Target, a carboxypeptidase regulatory-like domain-containing protein from Betaproteobacteria: MIAAAIAASSLALSLNAFATPASHLPPIHRQGEVSYLSGGVGLSESDAIRHVAKAYPLELEFVLKAKPKAEYLANVKVQIKNAHDKTMLKTTATGPFLLAKLPAGKYTVIANREGMVRHRQVEIAASGHRRVVFEWTS

Starting design, a 71-residue minibinder: NKYGFSEEDSDEILEAVNKFFKKLGKDYDAKEVPMKDGSPAREVIFEHKGQKYKLKAYKKNGKIKLRLEKL

Structure prediction before any mutation:
Amino acid sequence: MIAAAIAASSLALSLNAFATPASHLPPIHRQGEVSYLSGGVGLSESDAIRHVAKAYPLELEFVLKAKPKAEYLANVKVQIKNAHDKTMLKTTATGPFLLAKLPAGKYTVIANREGMVRHRQVEIAASGHRRVVFEWTS
Amino acid sequence: NKYGFSEEDSDEILEAVNKFFKKLGKDYDAKEVPMKDGSPAREVIFEHKGQKYKLKAYKKNGKIKLRLEKL
């Protein structure tokens, strides 16, 4: 029916949704084999990170358990070690998100907030996305 | 940190904790605490085969020591 073809002219309006500006994304850094970014302070930066997160094998989030809902944390010290106990990344997250590209394999992520450490084993596949949430209580 | 521990001591103690839990194949949560004499330490409460334990890793006289207590 030709009526469905007329609805196609409204598809031109959907092209406006592609404009997530790269200027809101935090800078990308590299340590050896690992490319990463961190940030998400403020809605514009957090929205930009969320938009690209699925393109990264690893997403880390840092939260404080609080009422009425969890609060995002910054300044968490992060270390990622491979299966041979080699440090692949050591950095301080500049916001509640850290996105990392690293080779497929088994890793340990160590998140240290003010001496309160969370240690988590994670496996990174050749494709896909792994999200790890680190939570502290006050 | 709030106890005044050096970053070097804190990192060294954490590495000993990491080695302990790597042998167990377990994740863990740890916190910094002082020993009675003020020595830097980290404490982990964990469960293994249905039993709760407390691990303290600390530096005394330049050496890292581990203390395991059944809870």

All structures and outcomes here came from comparing computed predictions, and none was measured.

## Candidate 1: positions 7 and 30

The binder received aspartate in place of Glu7 and leucine in place of Ala30. Glu7, on the first helix, had formed a salt bridge with the target's Lys77, and Ala30, on the first strand, had paired backbones with its Val117. This candidate ranked far lower than the starting design. No reliable pose emerged, so neither the shorter acid nor the added bulk could be singled out.

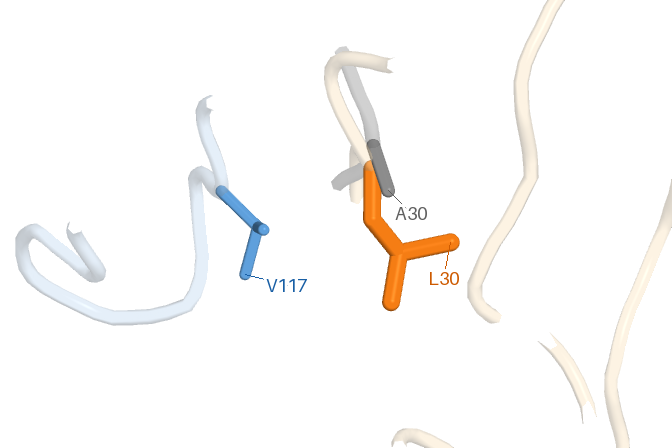
Leucine in place of Ala30, laid onto the earlier pose near the target's Val117, with the old side chain gray, the new one orange and target residues blue. In every panel, a dashed line is a polar contact in that particular model; the text follows the consensus of the predictions, so the two can differ.

## Candidate 2: positions 14 and 15

On the binder's helix, alanine went in place of Leu14, which had rested against the target's Val117, and lysine in place of Glu15, which had bridged to its Lys81 while lying near the like-charged Asp85. The pair was predicted to diminish binding. Ala14 made no lasting contact and Lys15 only grazed Lys81. Losing both hydrophobic packing and a charge pair probably explained the decline.

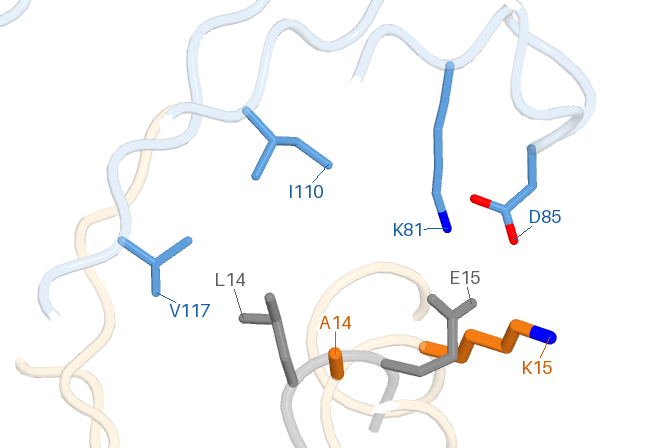
Lysine in place of Glu15 and alanine in place of Leu14, with the target's Lys81, Asp85, Ile110 and Val117.

## Candidate 3: positions 15 and 32

Next came tyrosine in place of Glu15, the partner of the target's Lys81, and leucine in place of Glu32, which had lain against the target's Gly115 and paired backbones with it. In silico, the candidate underperformed badly. Its placement was too uncertain to reveal a cause.

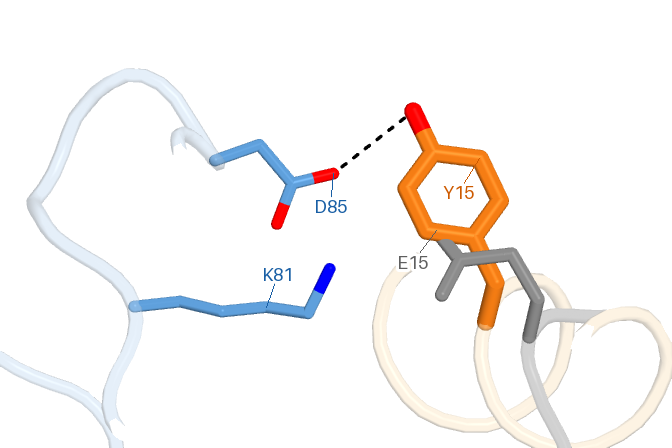
Tyrosine in place of Glu15, with the target's Lys81 and Asp85.

## Candidate 4: positions 22 and 31

This candidate had threonine in place of Lys22 and tyrosine in place of Lys31. The helical Lys22 had brushed the target's Ala83 and Asp85, and Lys31, on the first strand, its Gly115 and Met116. The substitutions were expected to reduce affinity sharply. No dependable pose was found, and the faint original contacts did not explain so large an effect.

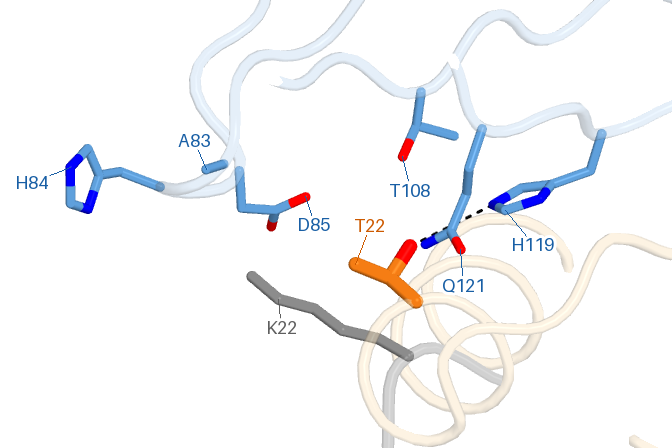
Threonine in place of Lys22, with target residues including Ala83, His84 and Asp85.

## Candidate 5: positions 26 and 56

The binder took leucine in place of Lys26, a loop residue that had skimmed the target's His119 and Gln121, and arginine in place of Lys56, which had made no lasting contact from the third strand. Together they were predicted to be helpful, and this became the working design. Both positions kept the same marginal roles, and the binder's Glu32 lost its backbone bond to Gly115, so the contacts did not account for the gain.

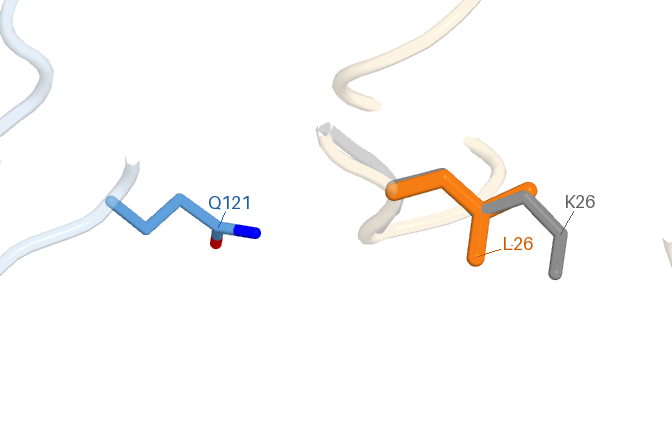
Leucine in place of Lys26, with the target's Gln121.

## Candidate 6: positions 15 and 60

Aspartate in place of Glu15 shortened the acid paired with the target's Lys81, while glutamate in place of Lys60 reversed a third-strand charge with no regular partner. The candidate ranked lower than the working design. Asp15 kept the salt bridge, but the binder's Gly25 and Asp27 each lost contact with the target's Gln121, though Asp27 lost only its packing. That looser loop may have mattered.

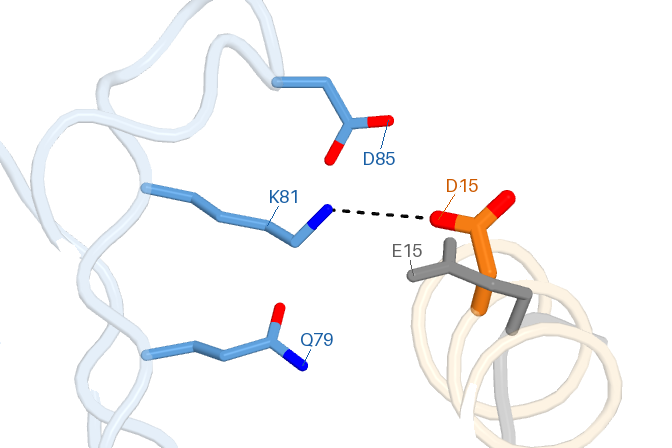
Aspartate in place of Glu15, with the target's Gln79, Lys81 and Asp85.

## Candidate 7: positions 18 and 34

The substitutions were serine in place of Asn18 and glutamate in place of Pro34. From the helix, Asn18 had lightly touched the target's Lys81, Ile110 and His119, whereas Pro34, on the first strand, had no persistent contact. The pair was predicted to be very harmful. Ser18 still grazed Ile110 and His119, but the binder's Gly25 and Asp27 lost hydrogen bonds to Gln121. Removing a rigid proline may have altered the strand that follows this loop.

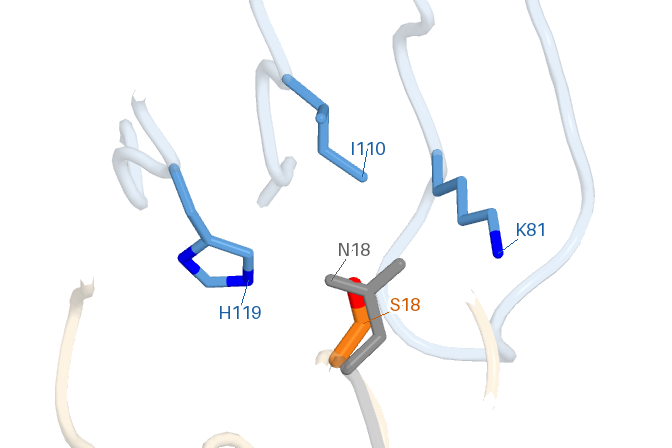
Serine in place of Asn18, with the target's Lys81, Ile110 and His119.

## Candidate 8: positions 9 and 15

Two helix acids were exchanged: glutamate in place of Asp9, which had no stable partner, and aspartate in place of Glu15, which had bridged to the target's Lys81. The result underperformed the working design in silico. This time Asp15 scarcely reached Lys81, and the binder's Arg42 traded a hydrogen bond to Gly115 for packing on Val117. Both Asp15 candidates had ranked lower, hinting that the longer glutamate fitted better, although neither tested it alone.

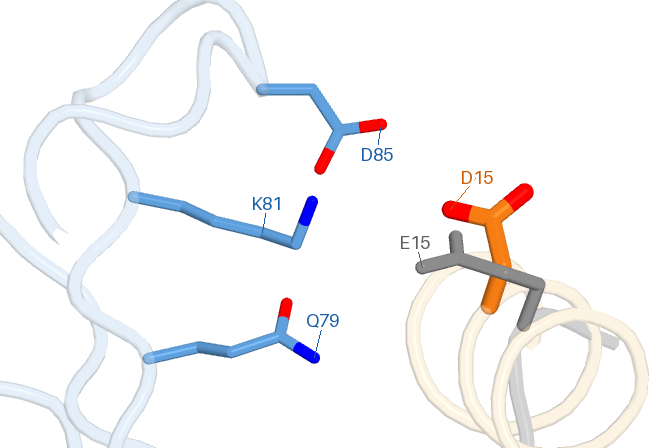
Aspartate in place of Glu15, shown with the target's Gln79, Lys81 and Asp85.

## Candidate 9: positions 18 and 42

Serine in place of Asn18, the light contact with the target's Lys81, Ile110 and His119, came with methionine in place of Arg42, which had hydrogen-bonded from the second strand to the backbone of the target's Gly115. The combination was expected to enhance affinity and became the working design.

Ser18 and Met42 only brushed the target, but the helix changed partners. Its Glu7 moved from Lys77 to Lys90, Asp11 bonded to Gln79, Leu14 shifted from Val117 to Ile110, and Glu15 gave up its bridge to Lys81. A better-seated helix was the likely benefit. Ser18's presence here also suggested that Glu34 had been the liability in candidate 7.

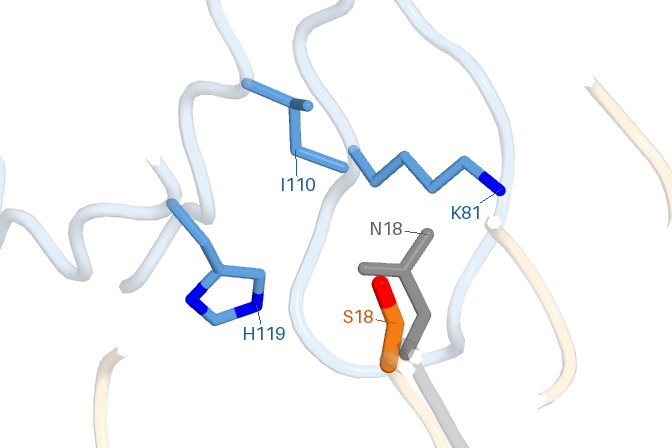
Serine in place of Asn18, beside the target's Lys81, Ile110 and His119.

## Candidate 10: positions 15 and 30

The binder received serine in place of Glu15, now only grazing the target's Lys81, and aspartate in place of Ala30, the backbone partner of its Val117. Predicted binding diminished greatly, and no trustworthy pose remained. With Glu15 contributing little contact, suspicion fell on placing a charge beside a hydrophobic valine.

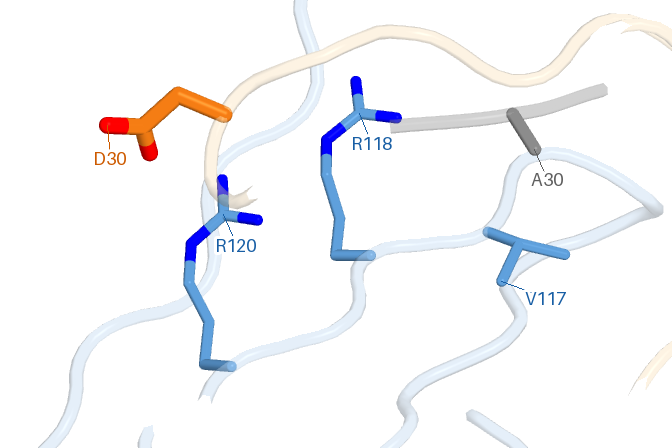
Aspartate in place of Ala30, laid onto the earlier pose, with the target's Val117, Arg118 and Arg120.

## Candidate 11: positions 25 and 29

Glutamine went in place of Gly25, a loop residue just touching the target's Gln121, and asparagine in place of Asp29, which had packed against its Arg118 and formed salt bridges with Arg118 and Arg120. This candidate ranked far lower and could not be placed reliably. An uncharged amide cannot form those bridges, though losing glycine's freedom in the loop could also have contributed.

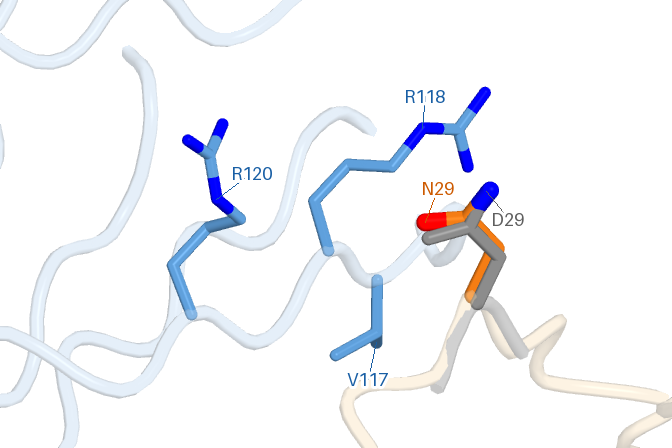
Asparagine in place of Asp29, with the target's Val117, Arg118 and Arg120.

## Candidate 12: positions 27 and 31

Glutamate appeared both in place of Asp27 and in place of Lys31. From the binder's loop, Asp27 had hydrogen-bonded to the target's His119 and Gln121 and packed along His119, Arg120 and Gln121; Lys31 had skimmed its Gly115 and Met116. A large reduction in affinity was expected. The pose shifted, and Glu27 lost His119 and the side-chain bond to Gln121, while the binder's Asp11 lost Gln79. The extra carbon probably carried the carboxylate past its partners.

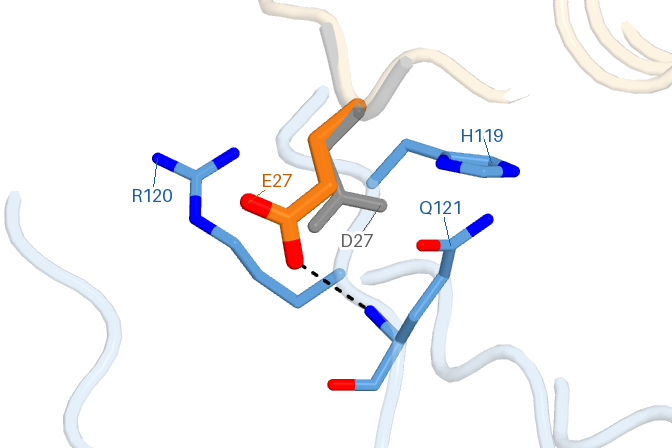
Glutamate in place of Asp27, with the target's His119, Arg120 and Gln121.

## Candidate 13: positions 30 and 32

The first strand took valine in place of Ala30 and isoleucine in place of Glu32, the backbone partners of the target's Val117 and Gly115, respectively. The prediction was strongly harmful, with no credible pose. Leucine, aspartate and valine at position 30 had now all accompanied this outcome, suggesting little room beyond a methyl group, though each came with another substitution.

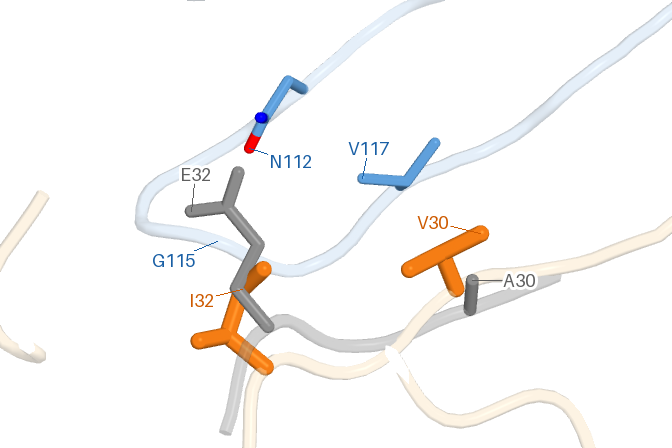
Valine in place of Ala30 and isoleucine in place of Glu32, laid onto the earlier pose, with the target's Asn112, Gly115 and Val117.

## Candidate 14: positions 18 and 26

Glycine in place of Ser18 removed a helix side chain that had brushed the target's Ile110 and His119, and valine in place of Leu26 shortened a loop residue near its His119 and Gln121. The candidate fell far below the working design in silico. Gly18 had no lasting contact, while Val26 kept its light touch. Such small changes explained little, but glycine may have destabilized the helix.

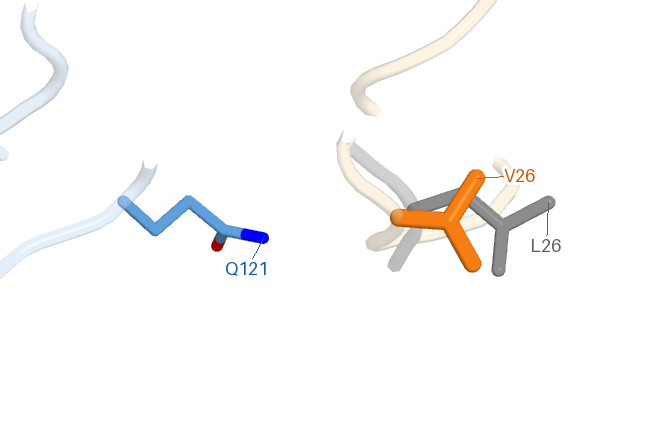
Valine in place of Leu26, with the target's Gln121.

## Candidate 15: positions 26 and 32

Methionine went in place of Leu26, on the fringe of the target's His119 and Gln121, and phenylalanine in place of Glu32, which had again paired with and packed against its Gly115. The pair was predicted to be harmless but no real improvement, so the working design stayed. Met26 behaved like leucine, and Phe32 kept the Gly115 contacts while also reaching Val117. Position 32 evidently did not require a charge.

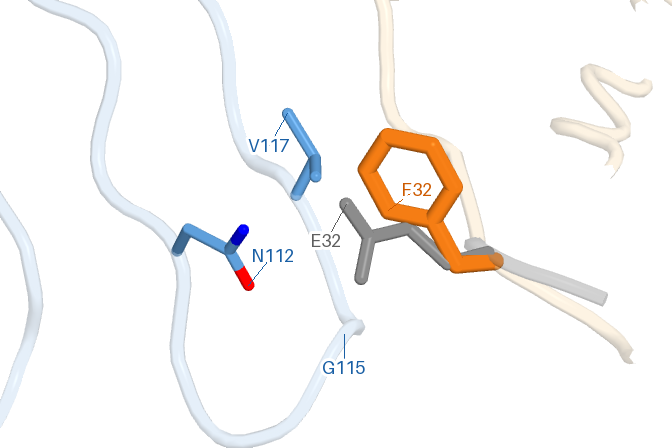
Phenylalanine in place of Glu32, with the target's Asn112, Gly115 and Val117.

## Candidate 16: positions 7 and 32

The binder had leucine in place of Glu7, by now bridged to the target's Lys90, and alanine in place of Glu32, the partner of its Gly115. These were predicted to diminish binding substantially. Ala32 kept its contacts, but Leu7 merely grazed Lys77, the binder's Asp11 lost Gln79, and Leu14 returned from Ile110 to Val117. Losing the Lys90 bridge probably undid the helix placement gained in candidate 9.

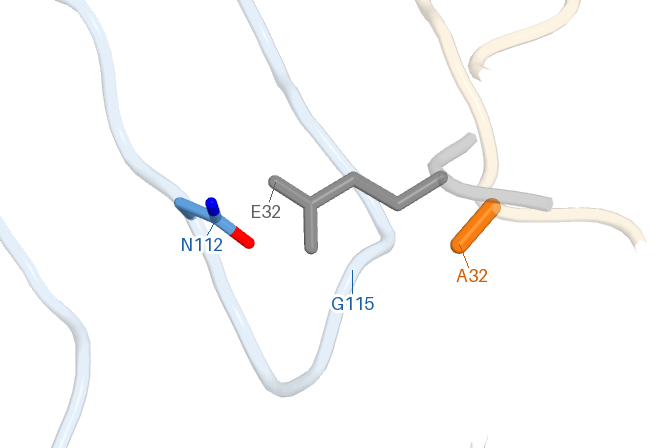
Alanine in place of Glu32, with the target's Asn112 and Gly115.

## Candidate 17: positions 22 and 27

Arginine went in place of Lys22, which in the working design bridged to the target's Asp85, and glutamine in place of Asp27, the loop's link to its His119, Arg120 and Gln121. The candidate ranked much lower. Arg22 kept the bridge, packed against Asp85 and bonded to the backbone of Ala83. Gln27, however, retained only packing on Arg120 and a bond to the Gln121 backbone. As with glutamate, a longer side chain seemed unable to reproduce aspartate's hydrogen bonds.

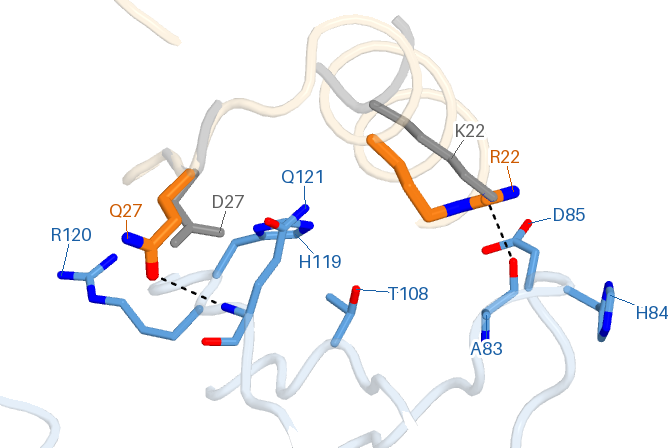
Glutamine in place of Asp27 and arginine in place of Lys22, with target residues including Ala83, Asp85, His119, Arg120 and Gln121.

## The final design and the target's preferences

Candidate 9 was the best overall, carrying Ser18, Leu26, Met42 and Arg56. It ranked far higher than the starting design, and its interface was predicted with confidence.

Final sequence: NKYGFSEEDSDEILEAVSKFFKKLGLDYDAKEVPMKDGSPAMEVIFEHKGQKYKLRAYKKNGKIKLRLEKL

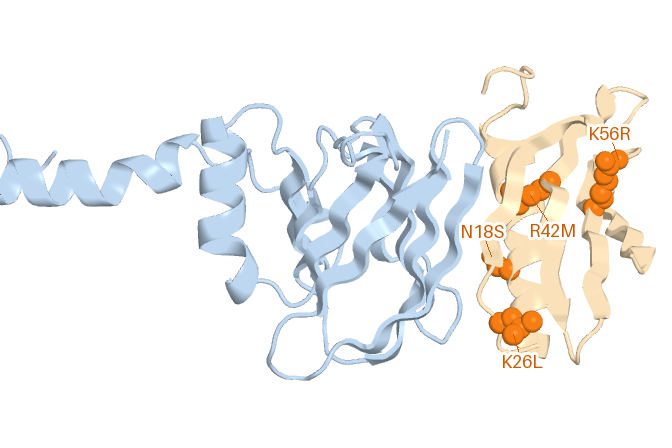
The final complex, with the target pale blue, the binder pale orange and side chains that differ from the start as orange spheres.

The predictions favored a binder strand running along the target's Gly115 to Gln121, with backbone pairs from Tyr28 to His119, Ala30 to Val117 and Glu32 to Gly115. They favored a short acid at binder position 27 for His119 and Gln121, and an acid at 29 for Arg118 and Arg120. The aromatic Tyr28, never varied, packed against His119. Position 30 appeared to need a small side chain, while 32 accepted glutamate or phenylalanine.

On the helix, the preferred arrangement set acids at 7 and 11 against the target's Lys90, with Asp11 also bonding to Gln79. It placed a hydrophobic residue at 14 against Ile110 and a positive one at 22 against Asp85.

The predictions argued against lengthening Asp27, neutralizing Glu7 or Asp29, enlarging Ala30, putting glycine at 18 or replacing Pro34 with glutamate. Because substitutions always came in pairs, each of these preferences remained an inference.